Student: What are we starting from?

The target, a bacterial thioredoxin: MDDLTSEAFQAGARNPEAVALVVFYAAWCAPSRLQVPVIDRLAEEFRGRVFVGQVNVDTEEALAEEFGARTLPTTVLLAGGEVVEILAGYQQEEFLRSYLDQILQSVAESDPAAPPGSS

The starting binder, a nanobody: QVQLVETGGGLVQPGGSLKLSCAASGSFSSDIILGWYRQAPGKQRELVATMLGDTDIDSEDSVKGRFTISRDNAKNTVYLQMNSLKPEDTAVYYCNAANLYSGSDSYWGQGTQVTVSS

A model of the two together, with the target as the first chain:
């Protein structure tokens, strides 16, 4: 996937209708390079439900500073345009999947009219 | 803390071989990515080859098939075997150890010069 600019980050990750996962990385940081393939798989798995992107800290310094991305990789989870979590270091795919599922479920709780007697 | 010391650099003719060594002051856990990077004058530092545990995980396309990363856990040493050397391989080579999960435990050696010239 392509690197986000600050403008693309605001339009996608800060979208009030979105759930988002954004990874801050650097090409010289081996742990962050390992995180990118995990994020690519999650992007495909959650297509249409989660905005997934990556930010190169060497080209988007101000954005990286905003999220305190001094430890790389740093993963930022957002919902409704607001930060849900900032995770430092490499994150296992299953952990991120589970976290995204929880966020999506939380967002959906306002949706389903689960009428009485549905089961 | 882990200290890393590179050795094995030098002057070599095109087509030659060198084996770089990176000795560590302590043992590496399974969560440590070990790697070799290089920096030529006027260029950014670039990844050459990395490994996690005993598995190669990344390498630059231009060195694939020519350079091999390996380790000797008994000696706490990481190696880079460089074969079929070309003038464009001339650089300072750095050893790196990075903690996969914390990102803050990245250690660099001082570097060793490799010069490939006819």
């Amino acid at each position: 996937m392509d690197d986000l600019t600050s403008e693309a980050f605001q339009a996608g990750a800060r979208n009030p209708e979105a759930v988002a996962l954004v990874v801050f990385y650097a090409a010289w940081c081996a742990p962050s390079r390992l995180q990118v393939p995990v994020i690519d798989r999650l992007a495909e798995e959650f297509r249409g439900r989660v905005f997934v992107g990556q930010v190169n800290v060497d080209t988007e310094e101000a954005l990286a500073e905003e999220f305190g991305a001094r430890t790389l990789p740093t993963t930022v989870l957002l919902a409704g345009g607001e930060v849900v979590e900032i995770l430092a270091g490499y994150q296992q795919e299953e952990f991120l999947r589970s976290y995204l599922d929880q966020i999506l479920q939380s967002v959906a709780e306002s949706d389903p009219a689960a009428p009485p007697g549905s089961s | 803390q882990v200290q890393l010391v590179e050795t094995g650099g030098g002057l070599v003719q095109p087509g030659g071989s060198l084996k770089l060594s990176c000795a560590a002051s302590g043992s590496f856990s399974s969560d440590i990515i070990l790697g070799w990077y290089r920096q030529a004058p006027g260029k950014q530092r670039e990844l050459v080859a990395t490994m996690l545990g005993d598995t190669d995980i990344d390498s630059e396309d231009s060195v694939k098939g020519r350079f091999t990363i390996s380790r000797d856990n008994a000696k706490n040493t990481v190696y880079l075997q460089m074969n079929s050397l070309k003038p464009e391989d001339t650089a300072v080579y750095y050893c790196n150890a990075a903690n996969l999960y914390s990102g803050s435990d990245s250690y660099w050696g001082q570097g060793t010069q490799v010069t490939v010239s006819s």

How do they sit together?

Tutor: The structures and binding effects here may be plausible, but all are computed rather than measured. Numbering runs sequentially along each chain, not by an antibody scheme.

The nanobody covers a helical stretch of the target. Its Ile33, in CDR1, lies against target Ala30, Pro31 and Leu34. In CDR2, Ile57 meets target Leu34, and Asp58 forms a salt bridge with target Arg33. In CDR3, Ala98 and Leu100 rest on target Pro31, while Leu100 and Tyr101 lean on target Tyr90. Leu100 also shares a backbone hydrogen bond with that tyrosine, and Tyr101 hydrogen-bonds to target Gln92. Framework residues Tyr37 and Leu47 touch target Trp28 and Arg33, respectively.

Student: Call the best design so far the parent sequence. What happens when it takes Ile33Leu, Asn99His, Tyr101Pro and Ser102Gly?

Tutor: This design is expected to be a weaker binder. It has no reliable modelled placement, so its new contacts are unknown. Proline cannot reproduce Tyr101's hydrogen bond to target Gln92, which may contribute.

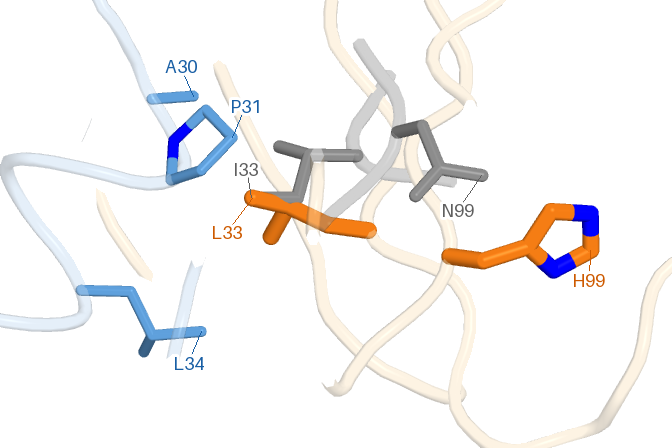
Ile33Leu and Asn99His near target Ala30, Pro31 and Leu34, with old side chains gray, new ones orange and target residues blue. In every panel, a dashed line is a polar contact in that particular model; the text follows the consensus of the predictions, so the two can differ.

Student: What about Ile57Met, Asp58Thr, Leu100Ile and Gly103Ser?

Tutor: The prediction is a weaker binder, with an uncertain pose. Threonine lacks the charge that pairs with target Arg33, and isoleucine may fit differently against target Pro31 and Tyr90, but neither effect is isolated.

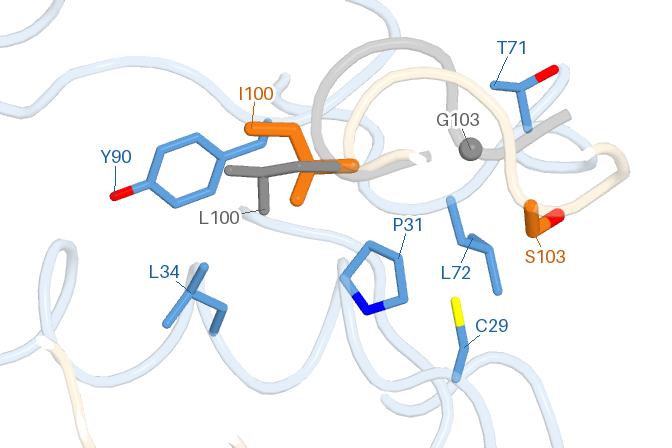
Leu100Ile and Gly103Ser near target Pro31, Thr71, Leu72 and Tyr90.

Student: And Ile57Thr, Tyr101Asn and Ser102Arg?

Tutor: That is also expected to bind more weakly. Its placement is unresolved, though asparagine plausibly covers less of target Tyr90 than an aromatic ring does. Arginine also adds bulk where serine only grazes target Thr71 and Gly89.

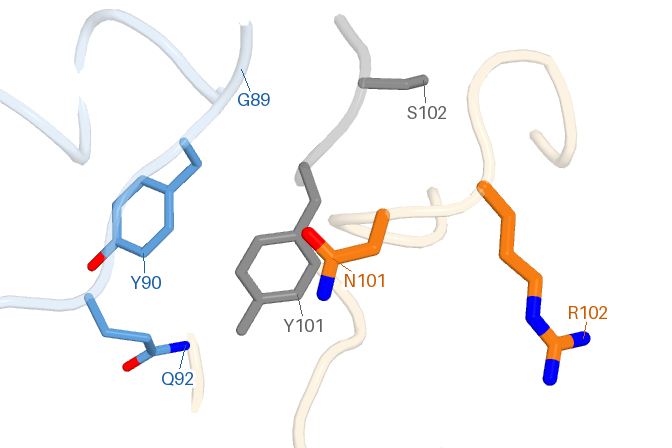
Tyr101Asn and Ser102Arg beside target Gly89, Tyr90 and Gln92.

Student: How does Ile57Ala with Ala98Gln fare?

Tutor: A weaker binder is expected, and no dependable pose emerges. Alanine offers target Leu34 less surface, while glutamine may be too long and polar for the space against target Pro31.

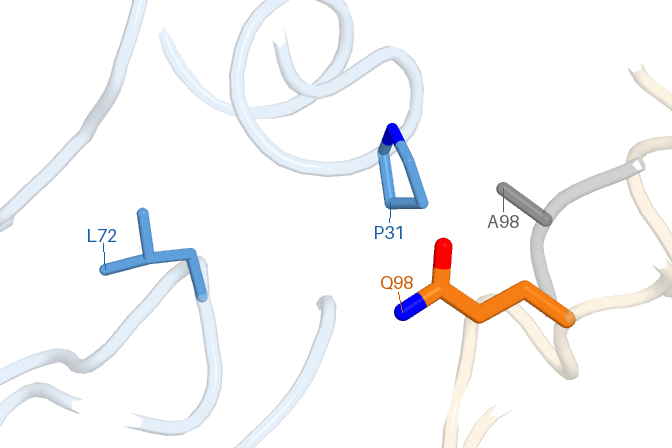
Ala98Gln with target Pro31 and Leu72.

Student: What do Ile57Thr and Ser102Asn do?

Tutor: Together they are expected to give a stronger binder, which becomes the parent sequence. Thr57 still meets target Leu34, and Asn102 settles against target Thr71, which serine only brushes. Binder Gly103 and Ser104 gain hydrogen bonds to the backbone of target Leu72 and Arg70, respectively. This closer CDR3 fit may outweigh losing the salt bridge to target Arg33 and the hydrogen bond to target Gln92.

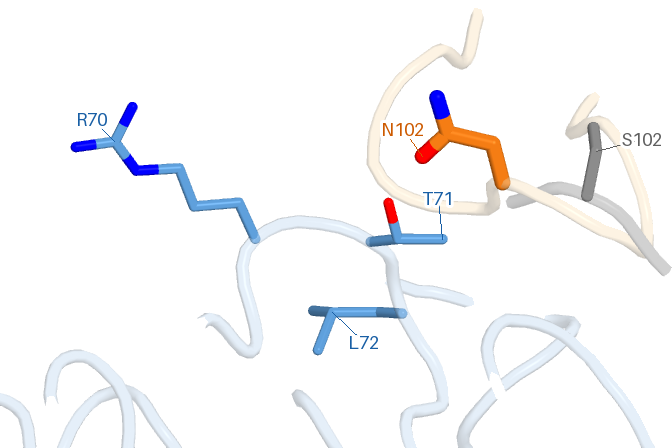
Ser102Asn beside target Arg70, Thr71 and Leu72.

Student: Suppose we make Thr57Ile, Ala98Ser, Asn99Ser and Asn102Ser.

Tutor: Predicted binding is weaker than for the new parent sequence. This undoes both adopted mutations and puts a hydroxyl where alanine meets the nonpolar ring of target Pro31. Either could matter, but there is no trustworthy pose to consult.

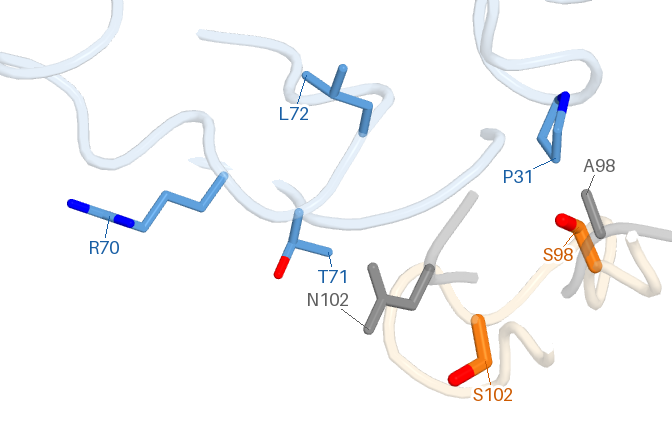
Ala98Ser and Asn102Ser with target Pro31, Arg70, Thr71 and Leu72.

Student: What about Thr50Arg with Leu100Val?

Tutor: This is expected to be a much weaker binder, and its position on the target is unclear. Arginine may crowd the spot where Thr50 skims target Ala30, and the shorter valine may reach target Tyr90 less well.

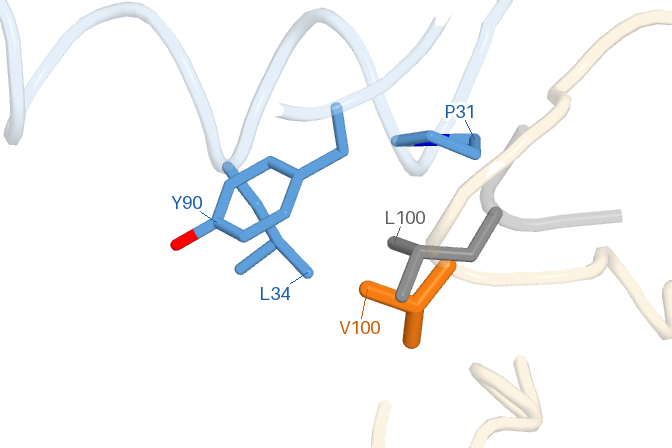
Leu100Val near target Pro31, Leu34 and Tyr90.

Student: And Thr50Asn with Leu100Ile, at the same positions?

Tutor: The expectation is a weaker binder, again without a settled pose. Isoleucine is as large as leucine but branches nearer the backbone, so shape may matter beside target Tyr90. The asparagine could equally be responsible.

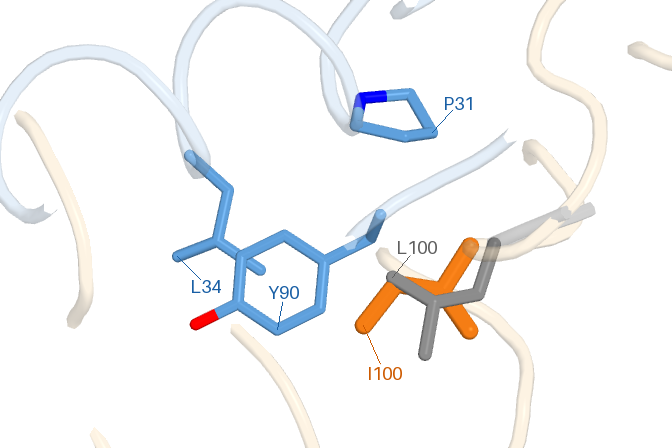
Leu100Ile near target Pro31, Leu34 and Tyr90.

Student: What comes of Asp56Pro, Asp58Tyr, Ala98Val and Ser106Gln?

Tutor: A stronger binder is predicted, and all four carry forward. Asp58 has no lasting contact in the parent sequence, whereas Tyr58 lies against target Arg33, whose long side chain and flat tip suit an aromatic ring. Val98 keeps the contact with target Pro31 and offers more nonpolar surface. Binder positions 56 and 106 make no steady contact before or after.

The pose also shifts. Binder Leu100 reaches target Leu34, and Tyr101 regains its hydrogen bond to target Gln92. In exchange, Tyr37 and Leu100 lose hydrogen bonds to the backbone of target Ala30 and Tyr90, and Asn102 no longer rests on target Thr71. No single mutation can take the credit.

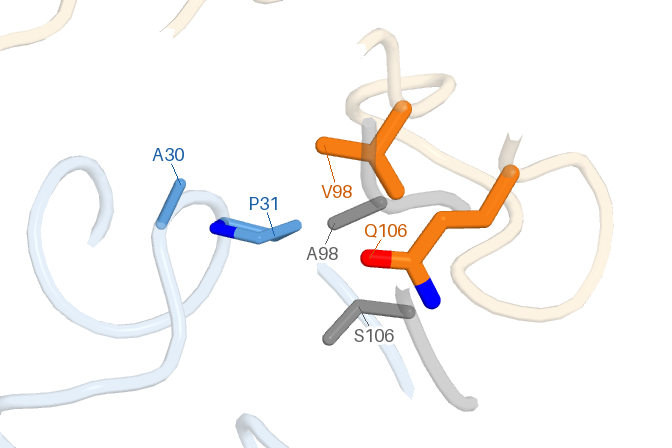
Ala98Val and Ser106Gln with target Ala30 and Pro31.

Student: How about Ile32Thr, Tyr58Phe and Ser104Glu?

Tutor: This design is expected to be a stronger binder and becomes the parent sequence. Phe58 stays against target Arg33, suggesting that the ring needs no hydroxyl. Binder positions 32 and 104 have no consistent target contact in either version, so the contacts do not explain the gain.

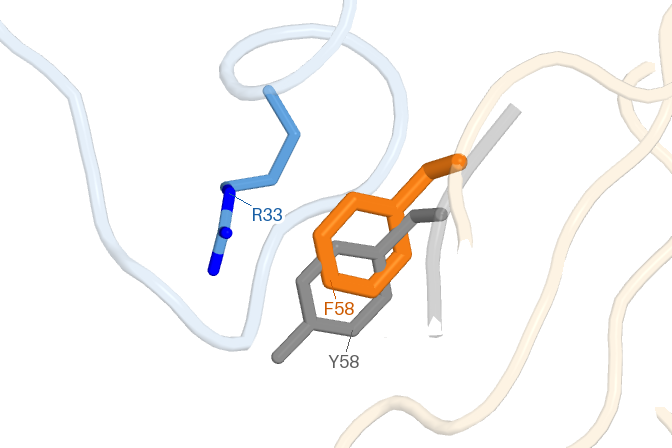
Tyr58Phe beside target Arg33.

Student: What if we introduce Leu100Pro and Tyr101Glu?

Tutor: Expect a much weaker binder, with no reliable placement. In the parent sequence, Leu100 spans target Pro31, Leu34 and Tyr90, while Tyr101 engages target Tyr90 and Gln92. Proline constrains the backbone and glutamate swaps a ring for a charge, which probably disrupts this largely nonpolar patch.

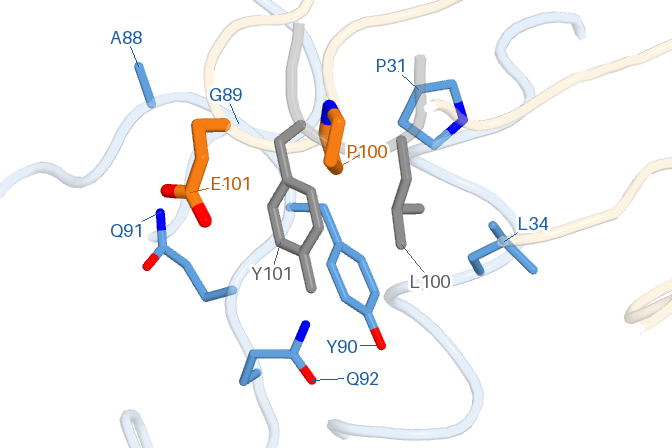
Leu100Pro and Tyr101Glu with target Pro31, Leu34, Tyr90 and Gln92.

Student: And Phe58Ser with Tyr101Met?

Tutor: That pair is predicted to make a weaker binder. Ser58 hardly reaches target Arg33, and Met101 keeps target Tyr90 but loses both the packing and the hydrogen bond with target Gln92. Binder Leu47 and Ser59 pick up contacts with target Arg33, apparently too little to replace the rings.

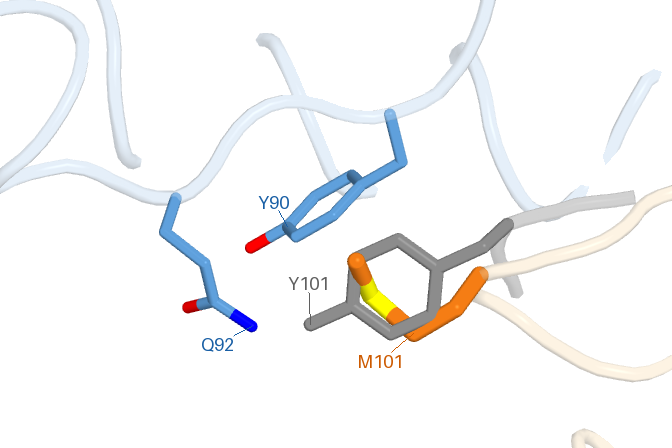
Tyr101Met beside target Tyr90 and Gln92.

Student: What follows from Ile33Val, Val98Ala and Leu100Gly?

Tutor: A far weaker binder is expected. The pose is undetermined, but each mutation shrinks a side chain that touches target Pro31, so lost hydrophobic coverage is a likely cause. Glycine may also loosen CDR3.

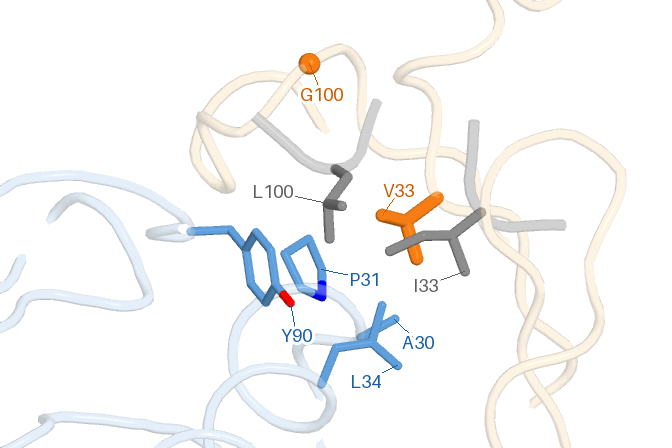
Ile33Val and Leu100Gly near target Ala30, Pro31, Leu34 and Tyr90.

Student: How do Ile33Val, Val98Thr, Asn99Val and Leu100Ile compare?

Tutor: Modelled binding is much weaker. Val33 keeps target Ala30 and Pro31 but loses Leu34. Ile100 keeps target Leu34 and Tyr90, gaining a backbone hydrogen bond to the latter, but loses Pro31. Thr98 brings a polar group to that proline, which binder position 99 still only grazes. Full nonpolar coverage seems to matter more than the added bond.

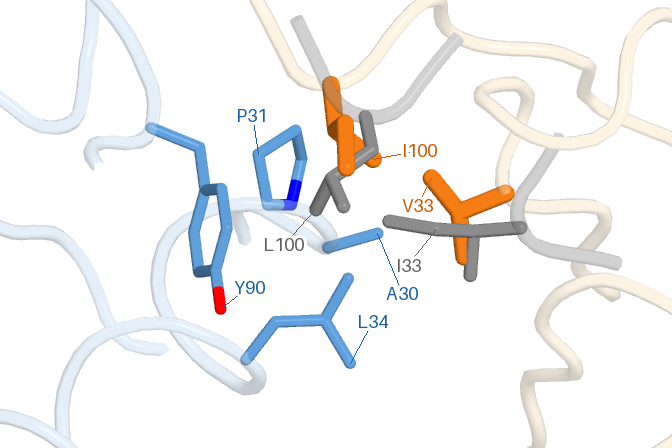
Leu100Ile and Ile33Val with target Ala30, Pro31, Leu34 and Tyr90.

Student: What about Ile33Val, Thr50Glu, Phe58Leu and Leu100Met?

Tutor: This too is expected to be a much weaker binder, and its contacts cannot be assigned. It reshapes side chains that grip the target helix and may bury a charge near target Ala30 and Leu34.

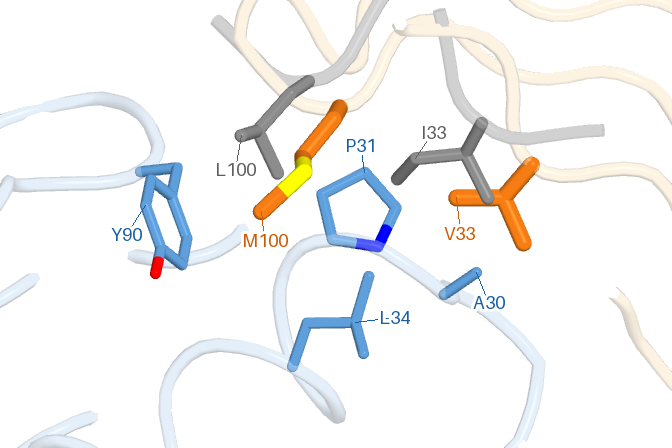
Leu100Met and Ile33Val near target Ala30, Pro31, Leu34 and Tyr90.

Student: And Ile33Leu, Phe58Leu and Tyr101Gln?

Tutor: The prediction is a far weaker binder. Leu33 keeps isoleucine's partners, and Leu58 touches target Arg33 and Leu34. Gln101, however, loses target Tyr90 and merely brushes Gln92, without the hydrogen bond. Binder Thr57 and Leu100 come away from target Leu34, and Tyr37 moves its hydrogen bond from the backbone of target Trp28 to Ala30. The missing tyrosine is a plausible cause, though not an isolated one.

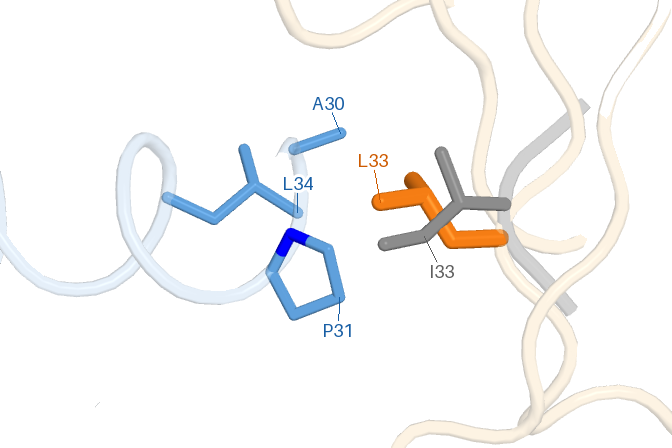
Ile33Leu beside target Ala30, Pro31 and Leu34.

Student: What happens with Thr57Ile, Phe58Asp, Val98Ala and Gln106Ser?

Tutor: These reversions are expected to yield a much weaker binder. Ile57 and Ala98 still meet target Leu34 and Pro31, respectively, and Ser106 makes no steady contact. Asp58 recovers its salt bridge with target Arg33, and Leu100 its backbone bond with target Tyr90. Binder Leu47 trades target Ala30 for Arg33, and Tyr101 stops packing against target Gln92. An exposed salt bridge competes with water, so it may be worth less than the lost packing.

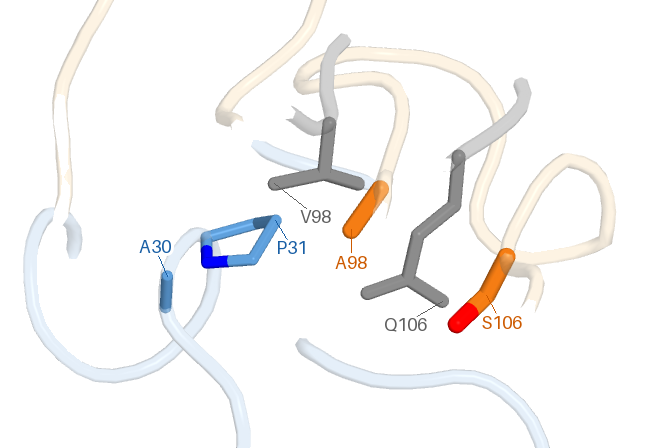
Val98Ala and Gln106Ser with target Ala30 and Pro31.

Student: What do Thr50Leu, Leu100Tyr and Tyr101His give?

Tutor: A much weaker binder is expected, with no dependable pose. Tyrosine may be too bulky for Leu100's place among target Pro31, Leu34 and Tyr90, and histidine may not reach target Gln92. Leu50 also adds bulk near the target helix.

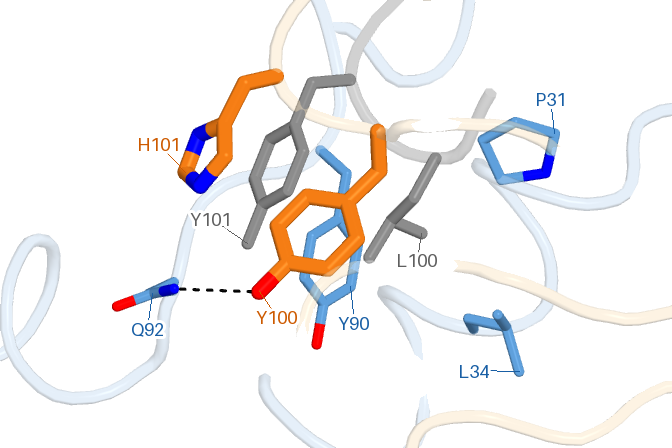
Leu100Tyr and Tyr101His with target Pro31, Leu34, Tyr90 and Gln92.

Student: And Thr57Ile, Phe58Asp, Asn99Ser and Glu104Ser?

Tutor: Again a much weaker binder is predicted. Ile57 keeps target Leu34, Ser99 grazes target Pro31 as asparagine does, and Ser104 now skims target Arg70 and Thr71. Asp58's salt bridge to target Arg33 returns, as do backbone bonds to target Tyr90 and Leu72, and binder Leu47 moves to that same arginine. Yet packing is lost between Leu47 and target Ala30, Leu100 and target Leu34, and Tyr101 and target Gln92. Added polar bonds apparently do not compensate. The result echoes the other design carrying Thr57Ile and Phe58Asp, which casts suspicion on that pair without separating them.

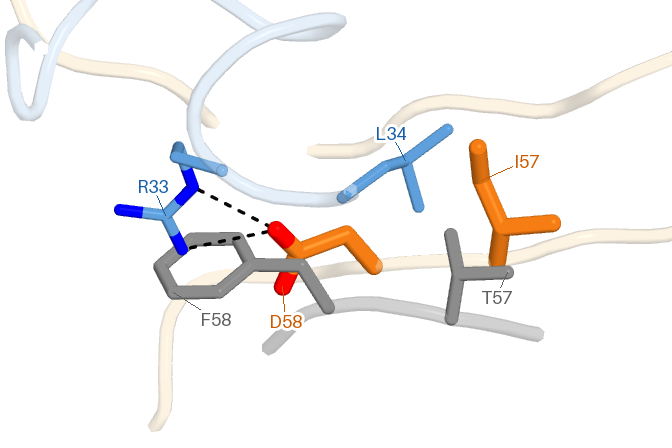
Thr57Ile and Phe58Asp beside target Arg33 and Leu34.

Student: Which design is best overall?

Tutor: The one carrying Ile32Thr, Asp56Pro, Ile57Thr, Asp58Phe, Ala98Val, Ser102Asn, Ser104Glu and Ser106Gln. It is expected to be a much stronger binder than the start, with moderate confidence in its modelled interface.

Its sequence: QVQLVETGGGLVQPGGSLKLSCAASGSFSSDTILGWYRQAPGKQRELVATMLGDTPTFSEDSVKGRFTISRDNAKNTVYLQMNSLKPEDTAVYYCNAVNLYNGEDQYWGQGTQVTVSS

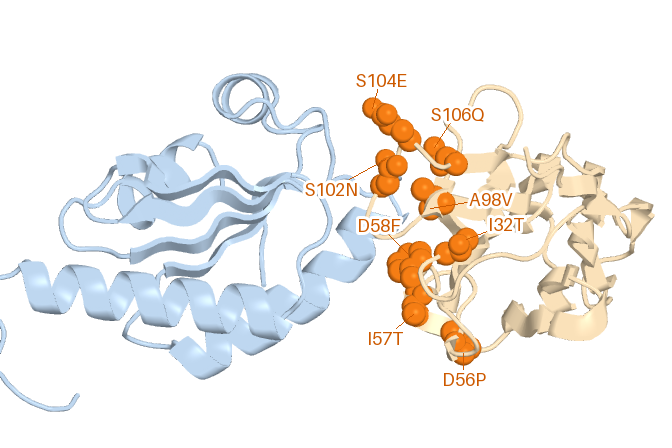
The final complex, with the target pale blue, the binder pale orange and side chains that differ from the start as orange spheres.

Student: So what does this target want from a binder?

Tutor: The predictions favor close nonpolar coverage of target Ala30, Pro31 and Leu34 by binder Ile33, Val98 and Leu100, supported by Leu47, Leu52 and Thr57. They favor an aromatic ring at binder position 58 against target Arg33, and tyrosine at 101 to meet target Tyr90 and hydrogen-bond to Gln92. Binder Tyr37 adds a hydrogen bond to the backbone of target Trp28.

They disfavor designs that replace binder Ile33, Thr50, Leu100 or Tyr101, make position 98 polar, or trade Phe58 for a salt bridge. Because these mutations come in groups, each preference remains an inference.